User: What chemical problem does this site pose for a binder?

Expert: The target, ATP synthase subunit delta from an unclassified Parcubacteria group organism (possibly just one domain), presents greasy patches interspersed with charged side chains. A binder must cover the nonpolar surface while accommodating those charges. The structures and outcomes here all come from computation, with nothing measured in a lab.

User: The target sequence is MEEFISRFLSFIRTIDERDLARAGIGVLKESLYRSFPKEFHEVLRTKFSTRTGDCLRDFFSKPSYLRNPDLIKADLEAVLGAIDAMRILRLEVAIEPSDAFVDRIAGWVLSNLGSDIVLDIARDRTVVGGARIVFLGKYRENTLVDMVKNVFETKRDVVMKELL

The starting minibinder, 91 residues with two helices, is MKELEELAYKIDRKQFALIFILAGKKFEKIFRELYKELKELKKEKEKFSKEELKKKIDELFDNGEKKAIDVIRNTFDENYEYFMKLLNKED

Predicted structure:
């Protein structure tokens, strides 16, 4: 179960993808009481990305879930809890983030921080030459504008000492 | 956190290098003009009170800093598509 949740969350890169997955799990859970297993499989096909849908289908195809919607419901509620517990890494950059950029950062996050983290990437033109990162209440900013300001402040201090 | 510093450095490295390559002569000109003005101010230092001199130094550095920040932003804007392509490539 824990390995499945970790794998499922690893396919969710951003807050928007998290919100869509959460909504899809909600619809999937409701299908258990309409036309199981027919509607359940239709929801899996239509309401998820290929990767998340395949992950869910493979897990719930186990014989233990056959004719056991109460067990499926309990395990889907665990997935929703895990989705709701995902942590957010906020990243502000000066470029418009492409899908490839998001993939690269999400891949790095998965390898170095964990599978239960989603990206909140926003464009902020003031962060030129760097990035602003917020994660777990910690703030990190490293931009070329800040470096330049520091150089001018340092040189100003030297000149002030020399002429005054 | 070490990991966040590593991520920030990975994002920064390409942007810093490219802006310095494209805009280095503009930065050099800004500092050259700033120190030329400071040299002239030093020649006339005795004409000003300590407070007047401090104000003039502050104005020169404020103007130079503003110009340098404008160079960074204009260089990025003028080369935005290239920065987009560079950041999409892995090193």
């Amino acid at each position: 179960m824990e390995e499945f949740i970790s794998r499922f969350l690893s396919f969710i890169r951003t807050i928007d993808e998290r919100d869509l997955a959460r909504a899809g799990i909600g619809v999937l859970k409701e299908s258990l009481y309409r036309s199981f297993p027919k509607e359940f499989h239709e929801v899996l096909r239509t309401k998820f990305s290929t990767r998340t849908g395949d992950c869910l289908r493979d897990f719930f195809s186990k014989p233990s879930y056959l004719r056991n919607p109460d067990l499926i419901k309990a395990d889907l509620e665990a997935v929703l809890g895990a989705i709701d517990a995902m942590r957010i890494l906020r990243l502000e950059v000066a470029i418009e983030p492409s899908d490839a950029f998001v993939d690269r950062i999400a891949g790095w996050v998965l390898s170095n921080l964990g599978s239960d983290i989603v990206l909140d990437i926003a464009r902020d033109r003031t962060v030129v030459g760097g990035a602003r990162i917020v994660f777990l209440g910690k703030y990190r900013e490293n931009t070329l504008v800040d470096m330049v300001k520091n150089v001018f402040e340092t040189k100003r201090d030297v000149v002030m000492k020399e002429l005054l | 956190m070490k990991e966040l510093e590593e991520l920030a450095y990975k994002i920064d490295r390409k942007q810093f290098a490219l802006i310095f390559i494209l805009a280095g002569k503009k930065f050099e000109k800004i500092f050259r003009e700033l120190y030329k003005e400071l040299k002239e101010l030093k020649k006339e230092k005795e004409k000003f009170s300590k407070e007047e001199l401090k104000k003039k130094i502050d104005e020169l550095f404020d103007n130079g800093e503003k110009k340098a920040i404008d160079v960074i932003r204009n260089t990025f804007d003028e080369n935005y598509e290239y920065f987009m392509k560079l950041l999409n490539k892995e090193d």

The first candidate swaps binder I to F at position 30, D to H at 58 and E to D at 65. What happens?

Expert: It is a predicted loss. F30 rests against target F152, but H58 trades a salt bridge with target R156 for hydrogen bonds, and the shorter D65 loses target K149. No single swap can be blamed.

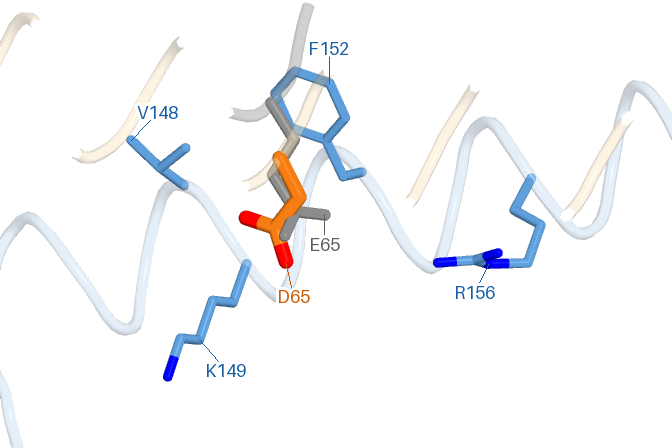
Binder E65D near target K149 and F152, with the old side chain gray, the new orange and target residues blue. In every panel, a dashed line is a polar contact in that particular model; the text counts only contacts that most of the models share.

User: What about K to E at position 50 and A to S at 68?

Expert: The pair is predicted to be harmless. In the second helix, position 50 still touches target L164 despite its reversed charge, and the small serine keeps alanine's contact with target F152.

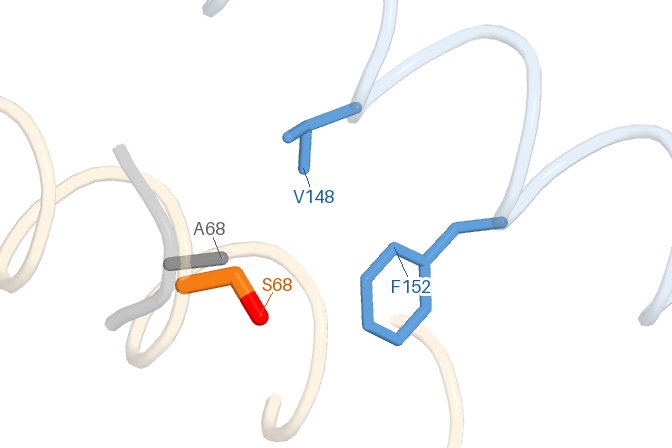
Binder A68S beside target V148 and F152.

User: And I to M at position 11, with N to H at 88?

Expert: This candidate ranks about level with the parent sequence. M11 leaves target L91, I105 and A131 for F101, while H88 hydrogen-bonds to the target's E96 backbone instead of S98. New contacts may offset the old.

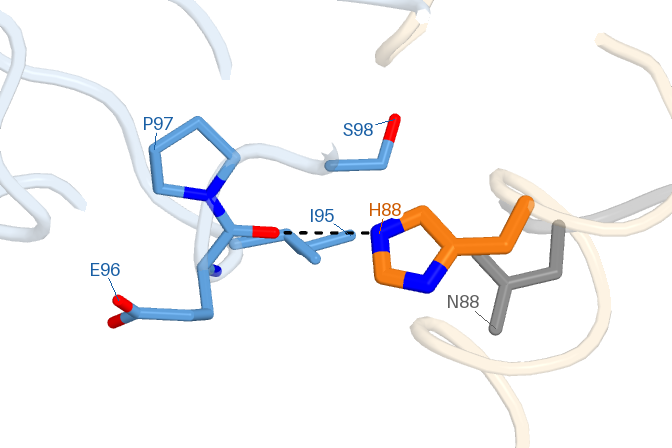
Binder N88H near target E96 and S98, with the old binder overlaid on the new pose.

User: Next, Q to Y at position 15, F to D at 61 and K to E at 89?

Expert: These are predicted to weaken binding. Y15 loses glutamine's hydrogen bond to the target's G129 backbone. D61 gives up the ring's contacts with target K155 and V159, and neighboring binder D62 loses its salt bridge to target R156. Position 89 remains peripheral. The losses may add up.

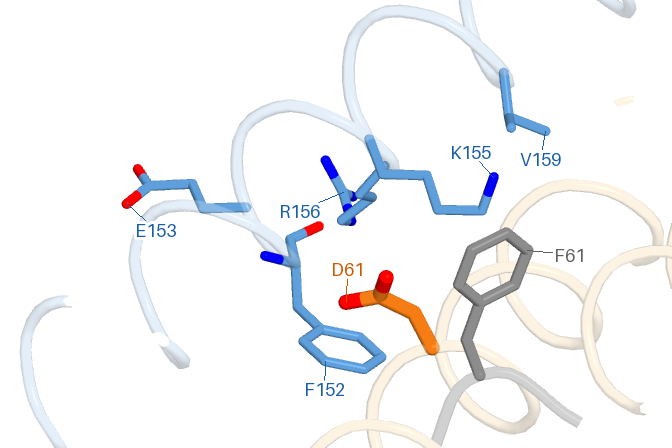
Binder F61D among target F152, K155, R156 and V159.

User: How about E to G at position 6 and M to L at 84?

Expert: No real change is predicted. Position 6 only grazes target W108 either way, and leucine, nonpolar like methionine, keeps the contacts with target I95 and E96.

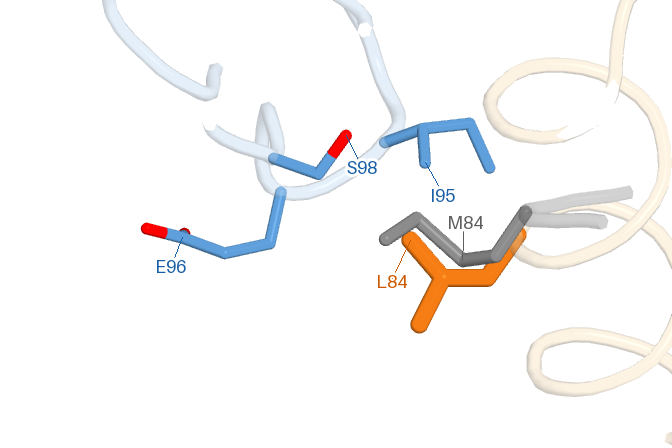
Binder M84L beside target I95 and E96.

User: What of F to W at position 16, I to L at 72 and F to N at 76?

Expert: Together they come out neutral. W16 keeps its target neighbors, including L144 and M147, and its indole adds a hydrogen bond to the G129 backbone. That may compensate for L72 losing target V128 and N76 losing target A94 and I95.

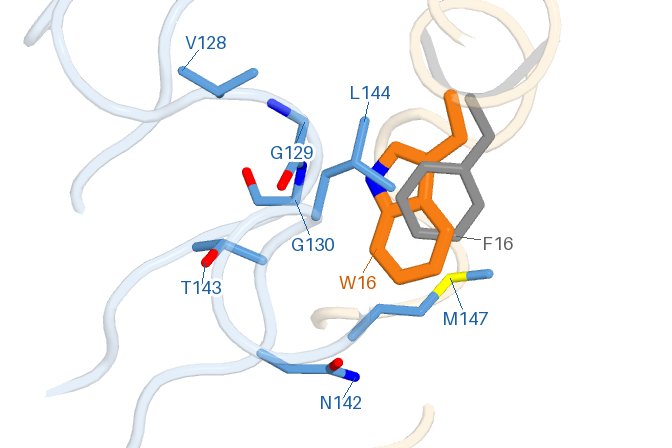
Binder F16W near target G129, L144 and M147, with the old binder overlaid on the new pose.

User: Suppose we swap I to F at position 11, I to E at 19 and E to Y at 65?

Expert: Predicted binding holds steady. F11 keeps isoleucine's contacts and adds target F101 and G130, suggesting room for a ring. E19 still touches target L144, and Y65 extends to target V148.

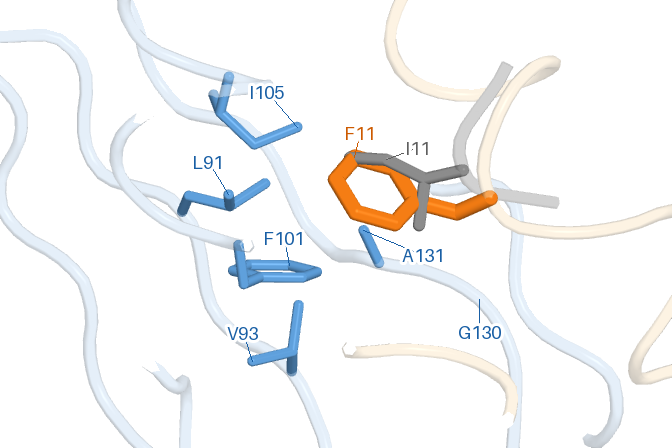
Binder F11, replacing I11, among target L91, F101, I105 and A131.

User: And K to D at position 42, with D to L at 58?

Expert: They are predicted to be harmless. D42 stays against target L163, and L58 lies along target R156 and M160. Binder positions 58 and 62 both lose their salt bridges to R156, so those look dispensable here.

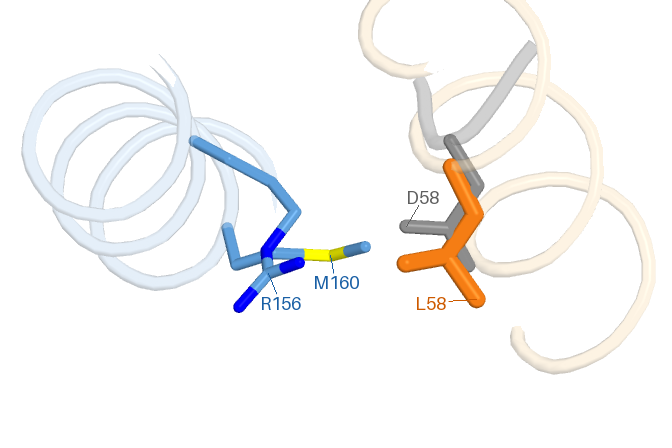
Binder D58L beside target R156 and M160.

User: What about M to N at position 1 and D to N at 12?

Expert: The ranking hardly moves. The binder's tip loses its nonpolar contact with target F135, while N12 hydrogen-bonds to the target backbone at A131 and N142. Position 12 apparently needs no charge.

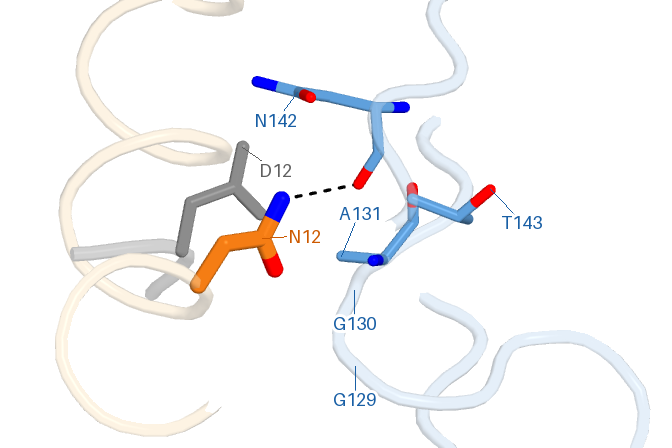
Binder D12N near target G130, A131 and N142.

User: Then Y to L at position 80 and K to F at 89?

Expert: Again, little change is predicted. L80 loses tyrosine's contact with target I95 and its hydrogen bond to the E96 backbone. F89, in the binder's tail, settles against target F101 and R104, perhaps compensating.

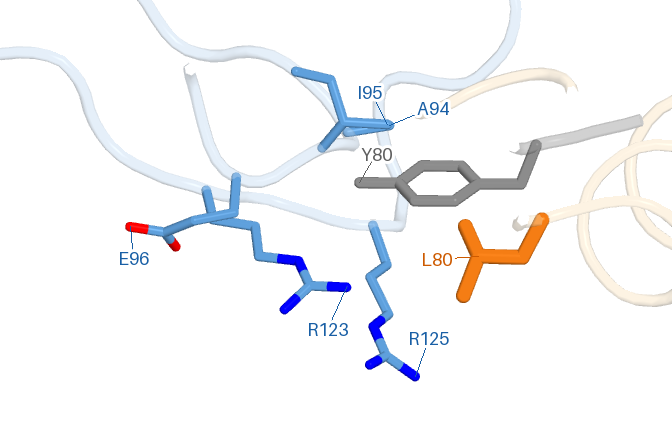
Binder Y80L near target I95, E96 and R123.

User: How do D to S at position 12 and E to R at 90 fare?

Expert: They bring a large predicted gain, and this candidate becomes the parent sequence. S12 keeps aspartate's contact with target G130 and its hydrogen bond to N142, while R90 largely withdraws from target R104. Binder F16 gains target N142, and binder K89 bonds to target R104 through its backbone. These modest shifts don't explain so large a gain.

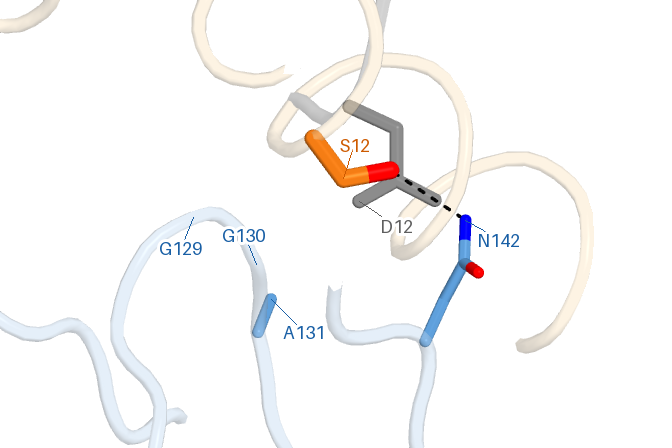
Binder D12S beside target G130 and N142.

User: What follows from L to V at position 7, K to A at 10 and Y to R at 80?

Expert: That candidate ranks far worse. V7 still touches target W108 and I133 and adds I105, but A10 loses W108. R80 leaves target I95 and, despite a hydrogen bond to the A94 backbone, puts positive charge near target R123 and R125. Since leucine was tolerated at 80, repulsion is a plausible contributor.

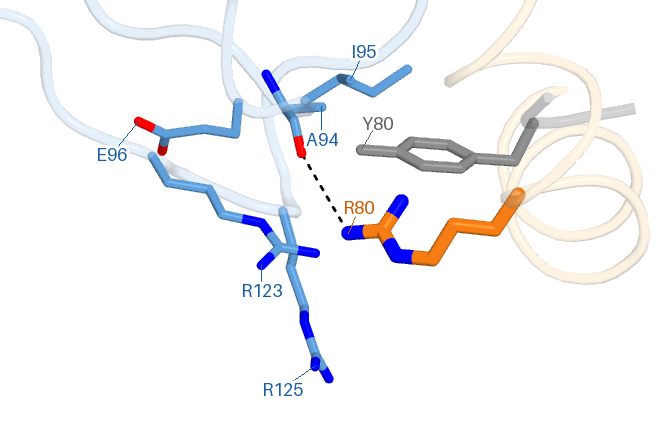
Binder Y80R near target A94, R123 and R125.

User: And E to W at position 6, I to N at 69 and K to W at 89?

Expert: The predicted effect is neutral. W6 now leans on target W108, possibly offsetting N69's retreat from target V145 and K149. W89 retains the hydrogen bond to target R104, which uses the binder's backbone and so needs no particular side chain.

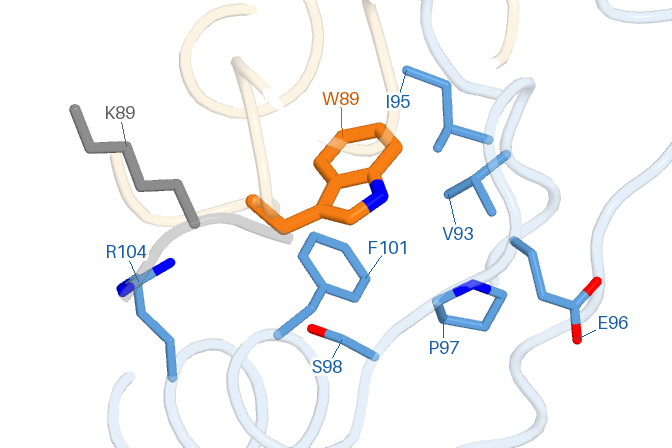
Binder K89W near target F101 and R104, with the old binder overlaid on the new pose.

User: What about E to D at position 5, Y to D at 35 and L to Q at 87?

Expert: These are expected to enhance affinity, and all carry forward into the parent sequence. D5 keeps the salt bridge to target R140, and D35 forms one with target K155, which tyrosine merely touched. Q87 retains target I95 and R104, reaches F101, and hydrogen-bonds to the E96 backbone, as leucine's side chain cannot. Better polar pairing may explain the gain, though no swap is isolated.

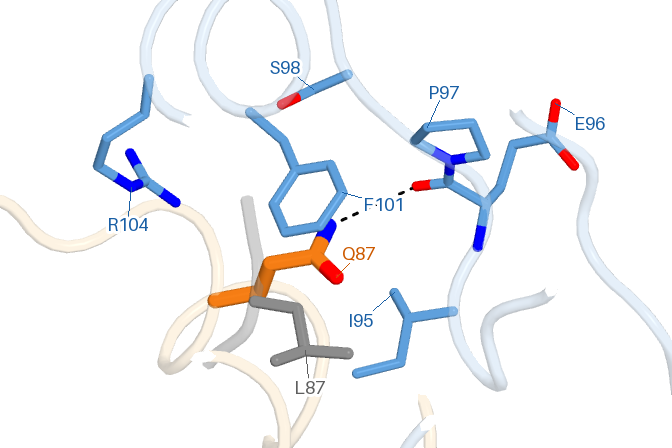
Binder L87Q among target I95, E96, F101 and R104.

User: Next, F to M at position 31 and N to Q at 88?

Expert: They rank alongside the parent sequence. M31 loses target V151 but still covers F152 and K155, and Q88 drops the hydrogen bond to target S98. Binder F27 gains target V148 and F152, perhaps filling in.

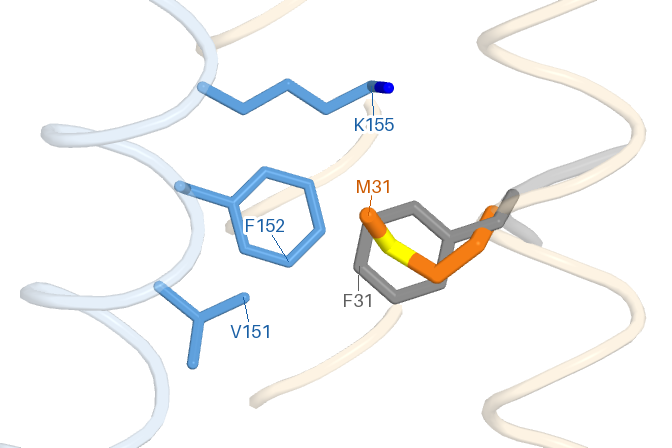
Binder F31M beside target V151, F152 and K155.

User: How about E to P at position 3, L to M at 7 and E to R at 65?

Expert: A large loss is predicted. P3 adds target W108, though proline can disturb a helix. M7 loses target I105. R65 keeps its neighbors but brings positive charge beside target K149, and binder D62 loses its salt bridge to target R156. The contacts don't single out a cause.

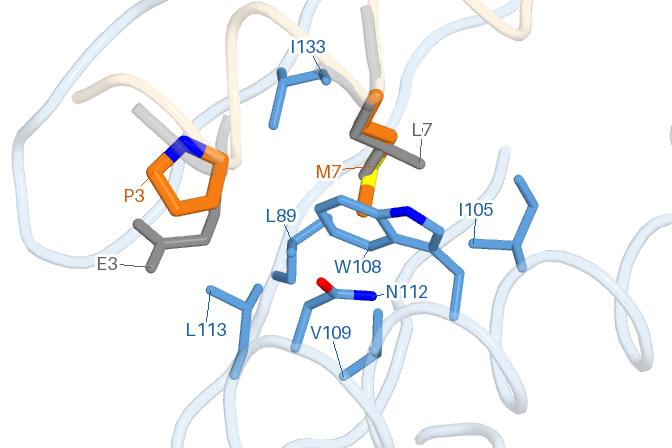
Binder L7M and E3P near target I105, W108, L113 and I133.

User: And L to M at position 4, F to R at 61 and I to V at 72?

Expert: The set is predicted to be harmless. M4 spreads farther along the target's strands, adding I133, K138 and Y139, while the smaller V72 loses target V148. R61 leaves target K155 and V159 and sits near positive R156, but a salt bridge to target E153 may compensate.

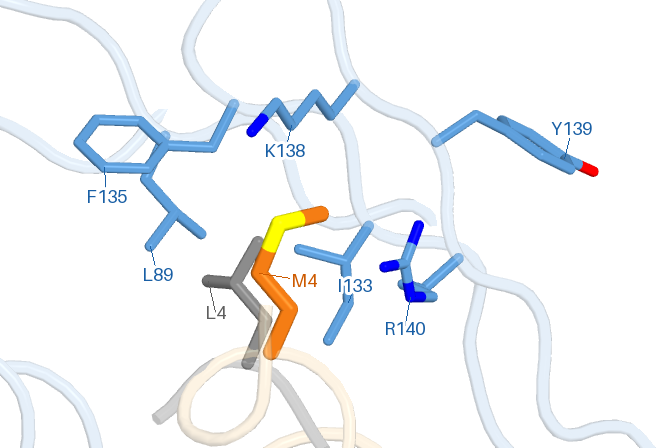
Binder L4M among target I133, F135, K138 and R140.

User: What of F to Y at position 61 and M to R at 84?

Expert: Expected affinity stays about the same. Y61 loses target F152 but keeps K155, R156 and V159, and R84 still touches target I95. Binder D35 loses its salt bridge to target K155, which cautions against crediting that bridge alone for the earlier gain.

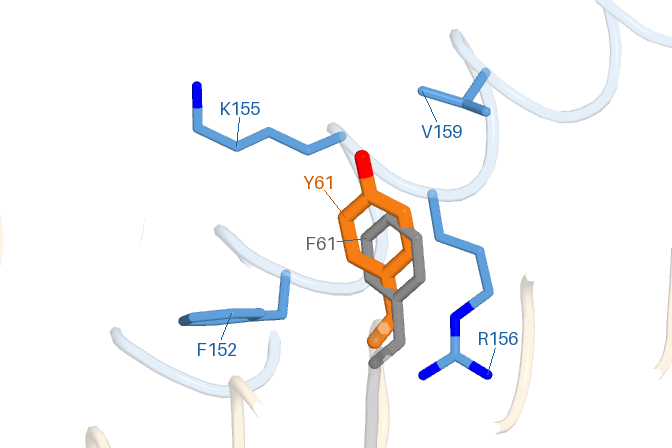
Binder F61Y beside target F152, K155, R156 and V159.

User: Which design is best overall?

Expert: The one carrying E to D at position 5, D to S at 12, Y to D at 35, L to Q at 87 and E to R at 90. It ranks far better than the start, with a confidently predicted interface.

Its sequence is MKELDELAYKISRKQFALIFILAGKKFEKIFRELDKELKELKKEKEKFSKEELKKKIDELFDNGEKKAIDVIRNTFDENYEYFMKLQNKRD

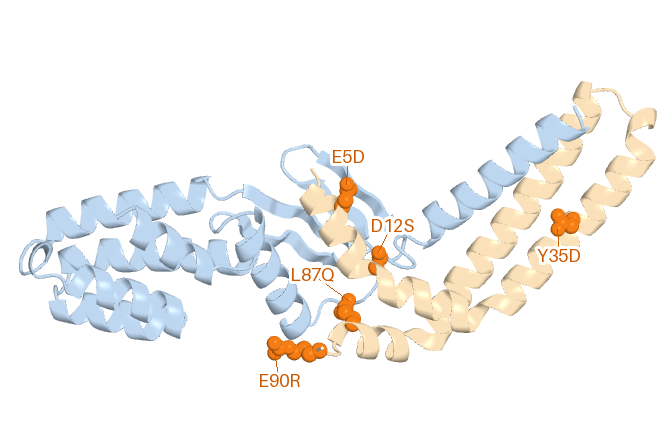
The final complex, with the target pale blue, the binder pale orange and changed side chains as orange spheres.

User: So what does this target want from a binder?

Expert: The predictions favor a nonpolar core: binder L7 and I11 against target I105 and its neighbors, an aromatic at 16 over target L144 and M147, and bulky side chains at 31, 57 and 61 along target F152, V159 and M160. Binder I72, F76 and Y80 cover target V128 and I95, though smaller replacements are tolerated.

Around that core, they favor serine at binder position 12 beside target N142, glutamine at 87 for the target's E96 backbone, and aspartates at 5 and 35 facing target R140 and K155. Arginine at 90 accompanies the largest gain without an evident role.

They disfavor candidates that replace binder L7, put arginine at 80, put aspartate at 61, or put aspartate or arginine at 65. Each of those swaps comes with others, so these cautions remain inferences.